# Swapping side chains on a minibinder against a bacterial STAS domain

The target was a bacterial STAS domain-containing protein, possibly one domain of it: MVSITCEEHDGVIVMSVDGEFFLDSIDYAEEMWKKQVAKRPKVIGINCKNIKFVDSSAIGILVKFLHSAMRAHIEMIIYDLSGTILNVFKTAKLGNFFNIMNGKQFEKIYLQQGRRGPHKK

The starting binder had 92 residues: MSEEEREEERILKEMEKSYLKFVLEELKFILEHSKNLTPEARELIEFIFRLLEKVFEKGLDEISVEDFKDEFLKIYKNFMRLLRLIARAKKQ

The site was mostly helical. Target S56, S57, I59, G60 and V63 formed its middle, with L66, H67, M70 and R71 farther along, flanked by target A92, K93, L94 and F97 and by target L23, D24 and I26. The binder faced it with helices 1 and 3.

All structures and effects described here were predicted by computer, and none was checked by experiment. Each candidate was made from the incumbent, the best design so far, and compared with it. Residues below belong to the binder unless marked as the target's.

1. E16N+F79M was expected to reduce affinity sharply. E16 in helix 1 had hydrogen-bonded to target H67, while F79 in helix 3 had rested against target S56. Asparagine may have been too short to keep that bond, but the candidate could not be placed reliably, and the starting design stayed.

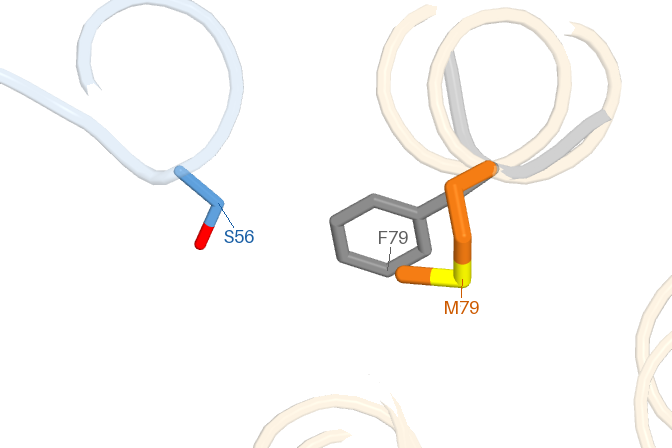
F79M beside target S56, overlaid on the incumbent's pose, with the old side chain gray, the new one orange and the target's residues blue. These views use one predicted model apiece and draw its polar contacts as dashes; the text follows the consensus of the predictions, so the two can differ.

2. I11V+Y76F+F79W was expected to reduce affinity. The swaps shortened I11 beside target M70, removed the hydroxyl from Y76 over target G60 and K64, and enlarged the ring at target S56. The new arrangement was too uncertain to show which mattered.

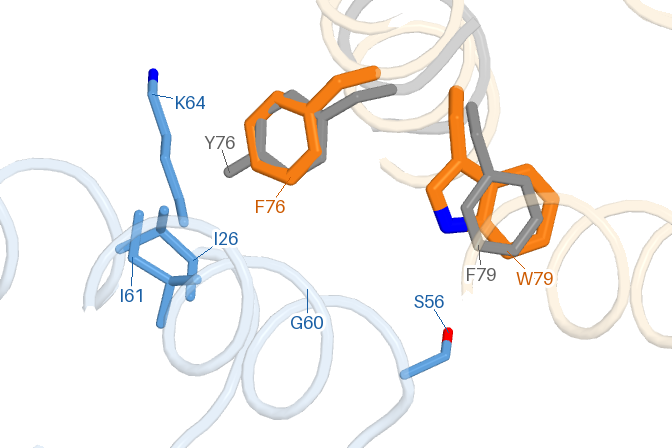
Y76F+F79W with target I26, S56, G60, I61 and K64.

3. For E14V+E16Y+F22T, a large reduction in affinity was predicted. The original helix 1 residues had met target F97, H67 and the S56/I59/A92 patch, respectively. No dependable complex emerged, though threonine plausibly covered less of that patch than the F22 ring had.

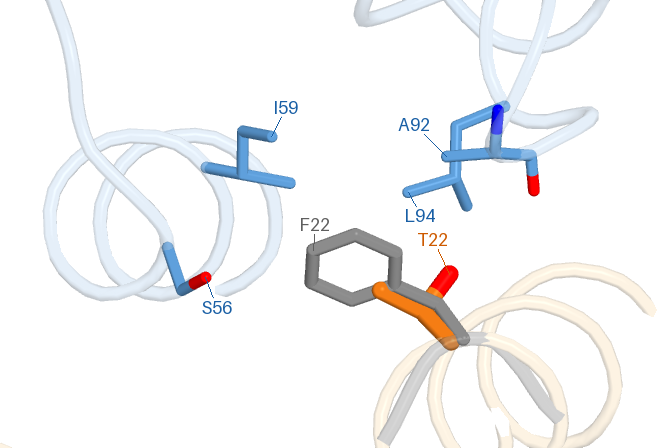
F22T overlaid on the incumbent's pose, near target S56, I59, A92 and L94.

4. L12Q+Y19V+F79H was expected to reduce affinity greatly. L12 had lain against target H67 and M70, Y19 against target G60 and L94, and F79 against target S56. Shrinking one side chain and making two more polar may have cost nonpolar contact, although the binding geometry was unresolved.

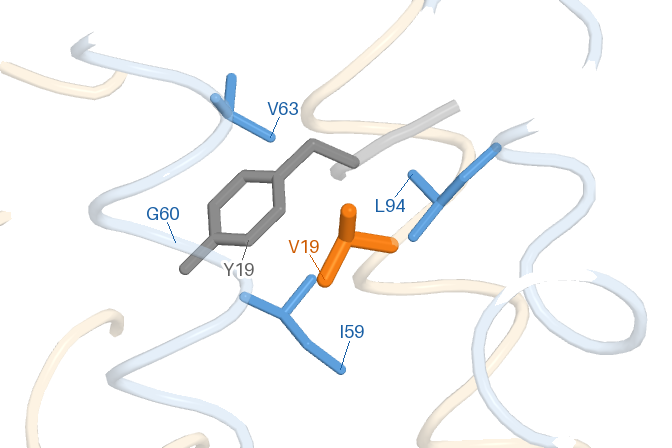
Y19V with target I59, G60, V63 and L94.

5. With M15P+F72Q, expected affinity fell steeply. M15 had nestled among target V63, L66, H67 and F97, whereas F72 in helix 3 had only grazed target V63. Proline lacks the backbone hydrogen a helix uses and may have distorted helix 1, but no trustworthy structure confirmed this.

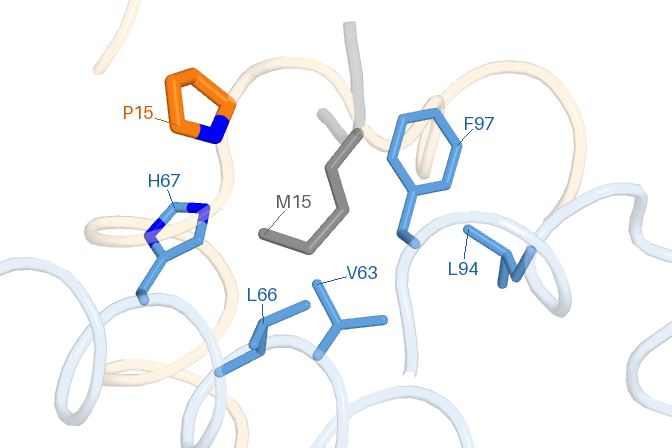
M15P overlaid on the incumbent's pose, among target V63, L66, H67 and F97.

6. Y19F+F79H was expected to enhance affinity greatly and became the incumbent. Without its hydroxyl, ring 19 kept target G60 and traded target L94 for I59 and V63, nonpolar neighbours suited to phenylalanine. H79 stayed against target S56 and added a hydrogen bond that phenylalanine could not make. Elsewhere, E9 formed a salt bridge with target R71, M80 reached target L23 and I26, and F22 left target I59. Neither swap could be credited alone, and F79H had also appeared in the rejected candidate 4.

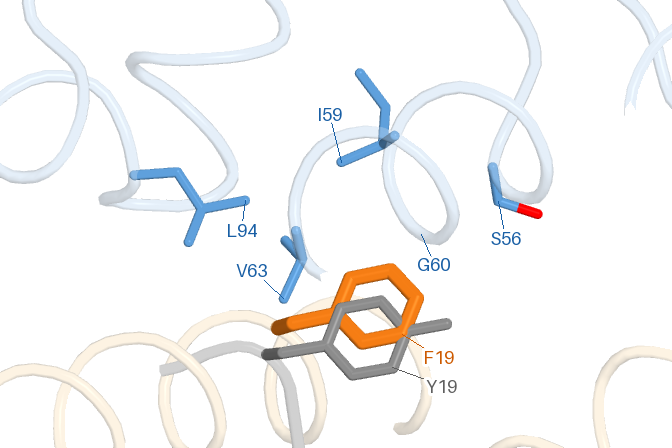
Y19F with target S56, I59, G60, V63 and L94.

7. E9Y+E14R was expected to reduce affinity substantially. In helix 1, the E9 salt bridge to target R71 became a hydrogen bond from neutral tyrosine, while R14 still leaned on target F97. Losing the charge pair was a plausible cost, even as F19 regained target L94.

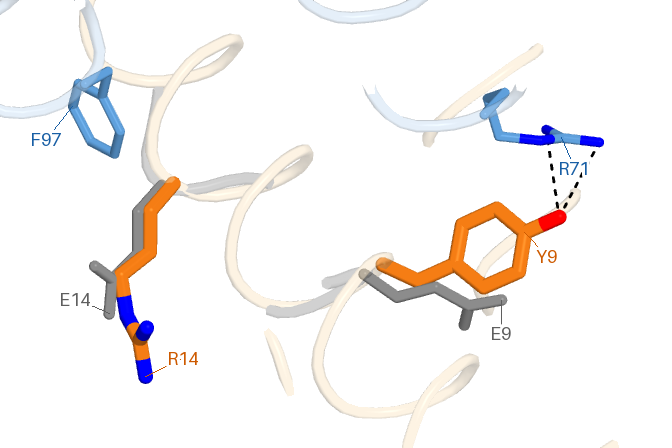
E9Y+E14R with target R71 and F97.

8. E8Y+M15V+E16Q brought a large predicted reduction in affinity. E8 had touched target M70, M15 had covered target V63, L66 and F97, and E16 had bonded to target H67. Valine's branching is poorly suited to helices and may have contributed, but the new contacts could not be established.

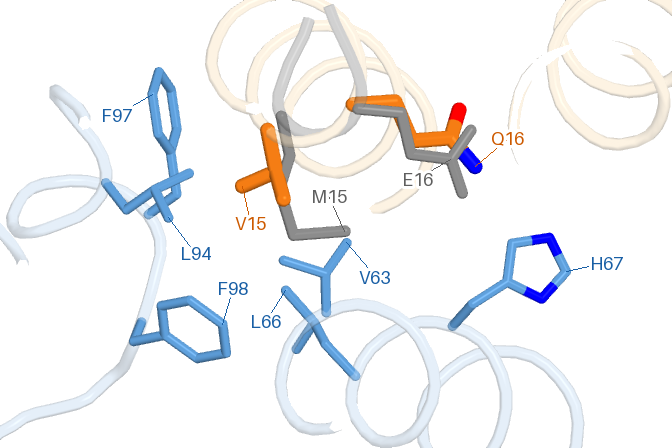
M15V+E16Q with target V63, L66, H67 and F97.

9. L83T+A87V was expected to reduce affinity severely. In helix 3, L83 had sat against target L23 and S57, and A87 had just brushed target L23. The candidate had no convincing placement; lost leucine contact or a less stable helix were possible causes.

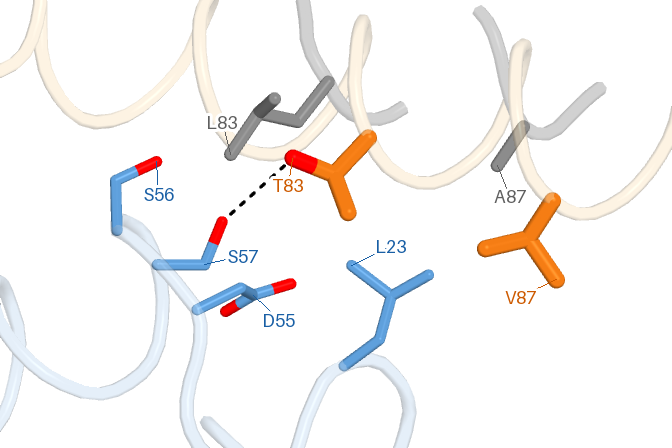
L83T+A87V with target L23, D55, S56 and S57.

10. After E8A+E9R+I11K, expected affinity was far lower. A8 scarcely reached target M70, and K11 kept little of isoleucine's contact with target F97. R9 lost the salt bridge to target R71, as might follow from bringing two positive charges together. In helix 3, H79 also let go of target S56, and M80 of target L23.

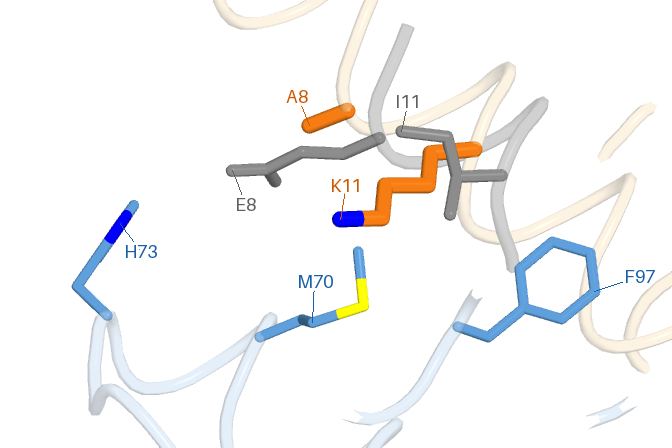
E8A+I11K with target M70, H73 and F97.

11. I11L+L12K+K69Q was expected to reduce affinity markedly. I11 had touched target F97 and L12 target H67 and M70, while K69 in helix 3 had no lasting partner. Charged lysine may have fitted leucine's niche badly, though the complex was too uncertain to tell.

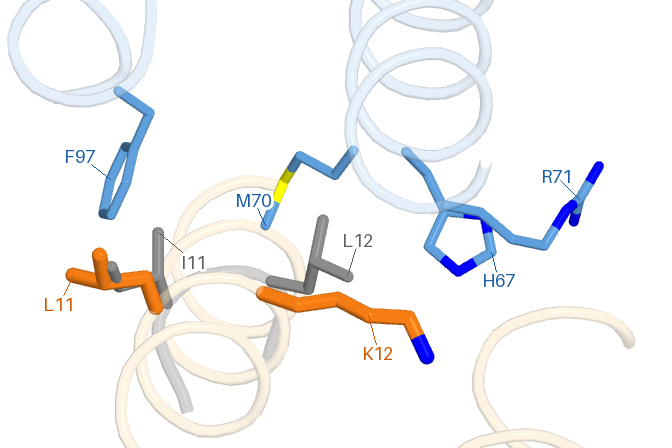
I11L+L12K with target H67, M70, R71 and F97.

12. For E8I+F19Y, the expectation was much reduced affinity. I8 kept the contact with target M70, while Y19 held target G60 and V63 but lost I59. Despite gains elsewhere, including F22 on target I59, H79 parted from target S56 and M80 from target I26. The restored hydroxyl may have shifted the fit, but its effect was not separated from that of E8I.

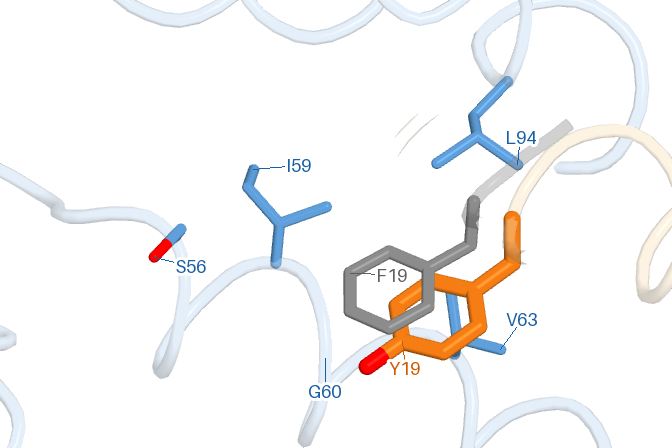
F19Y with target S56, I59, G60, V63 and L94.

13. I11V+E26D+A87L was expected to reduce affinity strongly. It shortened I11 at target F97 and E26 at target S56, and added bulk near target L23. Aspartate kept the charge but perhaps lacked the reach for the hydrogen bond from helix 1 to target S56; no reliable geometry was available to check.

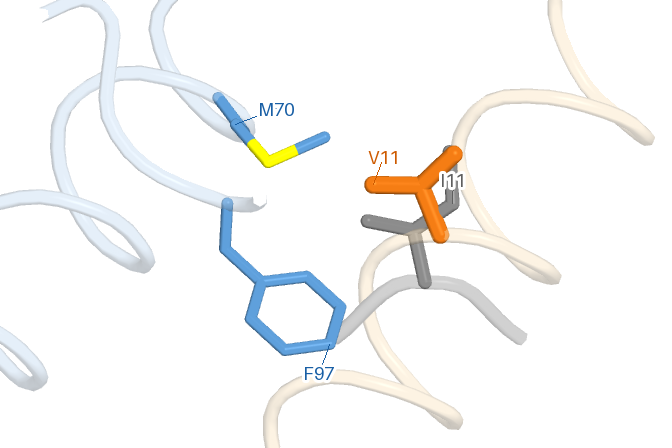
I11V with target M70 and F97.

14. With I11A+F19M+F22Y, predicted affinity dropped a long way. I11 had met target F97, F19 target I59, G60 and V63, and F22 target S56 and A92. Trimming one side chain, replacing a rigid ring and adding a hydroxyl could each have disturbed the fit, which remained undetermined.

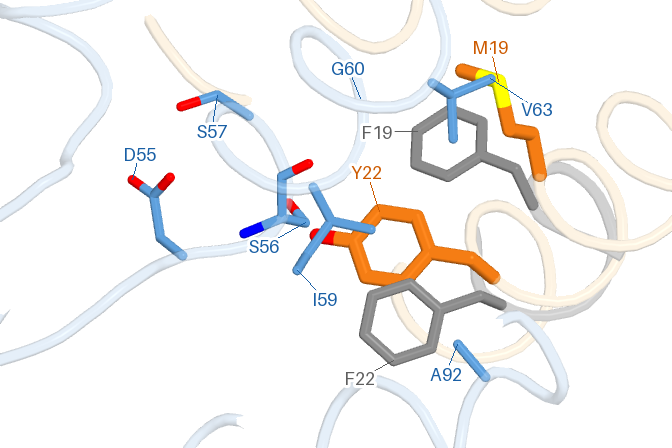
F19M+F22Y overlaid on the incumbent's pose, near target S56, I59, G60, V63 and A92.

15. E8F+F19D+E26S was expected to reduce affinity heavily. Besides altering the residues at target M70 and S56, it put a charge where F19 had covered target I59, G60 and V63. Burying aspartate there would probably be costly, although no credible bound arrangement was found.

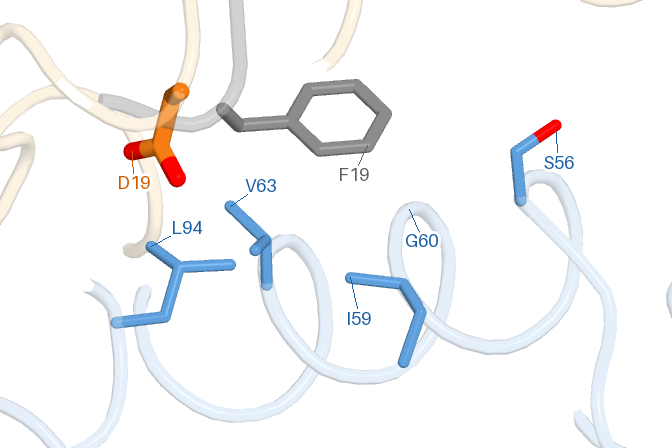
F19D overlaid on the incumbent's pose, near target I59, G60, V63 and L94.

16. M15A+E16Y+A87K was expected to enhance affinity, and all three swaps were carried forward. A15 kept target F97 but gave up target V63 and L66. Y16 preserved the hydrogen bond to target H67 and laid its ring against target V63 and H67, while L12 picked up target L66. K87 formed a salt bridge with target D24, where alanine had merely skimmed target L23. E66 also paired with target R71 and K69 met target H67, though F19, Y76 and H79 each shed some contact. The small A15 may have made room for tyrosine, which had M15 beside it in candidate 3, but other swaps differed too.

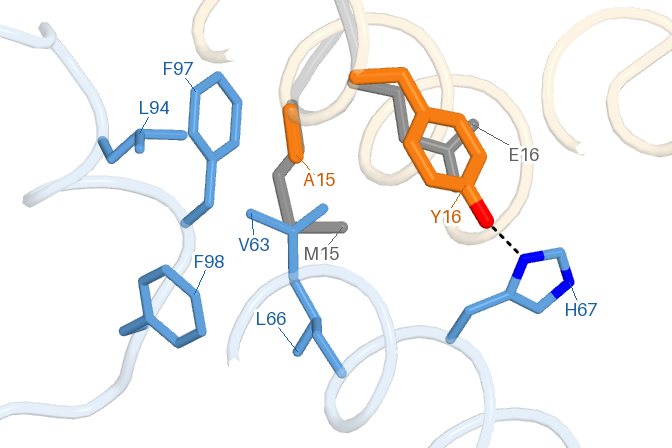
M15A+E16Y with target V63, L66, H67 and F97.

17. E14K+S18N+K69F was expected to enhance affinity and replaced the incumbent. K14 lay against target F97 as glutamate had, presumably through its carbon chain. N18 retained serine's hydrogen bond to the target K93 backbone and its contact with target L94, and also settled against target K93 and F97. F69 extended from target H67 to K64, whose long carbon chain can support a ring. I11 gained target F97, and F72 exchanged target G60 for K64. Broader contact was a likely benefit, though no swap was tested alone.

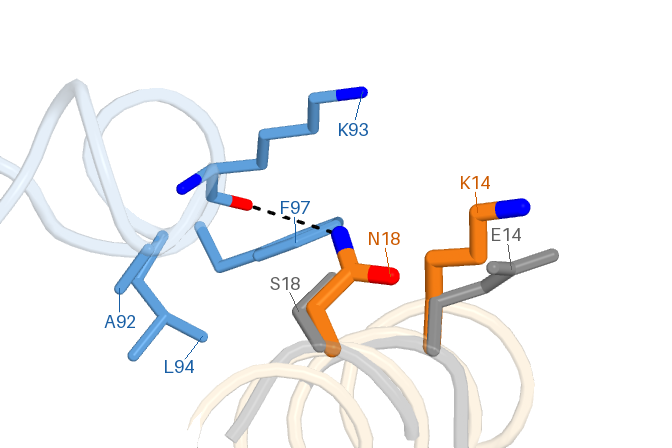
E14K+S18N with target A92, K93, L94 and F97.

18. Y16D+E25N+E71S was expected to reduce affinity sharply, so the incumbent stood. Y16 had engaged target V63 and H67, whereas E25 in helix 1 and E71 in helix 3 had no persistent target partners. Loss of the ring was therefore the likeliest cause, but the complex was unresolved and effects on the binder's helices remained possible.

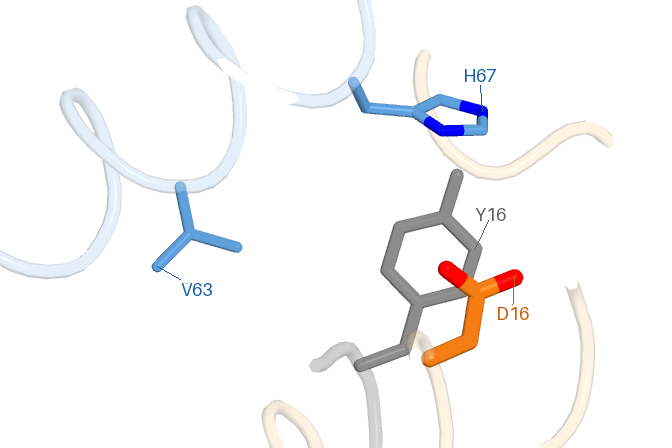
Y16D with target V63 and H67.

The best design was candidate 17, which carried E14K+M15A+E16Y+S18N+Y19F+K69F+F79H+A87K and was expected to bind far more tightly than the start: MSEEEREEERILKKAYKNFLKFVLEELKFILEHSKNLTPEARELIEFIFRLLEKVFEKGLDEISVEDFFDEFLKIYKNHMRLLRLIKRAKKQ

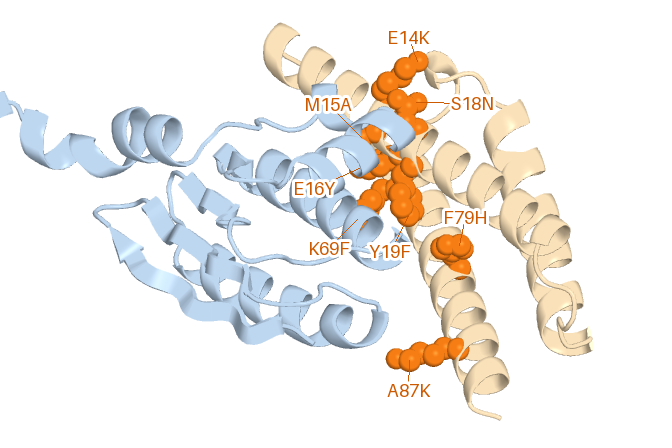
The final complex, with the target pale blue, the binder pale orange and the side chains that differ from the start as orange spheres.

For this target, the predictions favored an aromatic centre: F19 on target I59, G60 and L94, F22 on target S56 and A92, Y16 on target V63 and H67, and Y76 along target S57, G60 and I61. Around it they favored nonpolar side chains, with I11 and L12 at target M70, a small A15 at target F97, F69 and F72 at target K64, and M80 at target L23 and I26. Hydrogen bonds ran from N18 to the target K93 backbone and from E26 and H79 to target S56, while acidic E9 and E66 matched target R71 and basic K87 matched target D24.

The predictions disfavored candidates with aspartate at 16 or 19, polar residues at 12, a replacement for F22, a shorter residue at 26, no acid at 9, or proline within helix 1. Because every candidate combined swaps, these preferences applied to combinations and were only suggestive for any single position.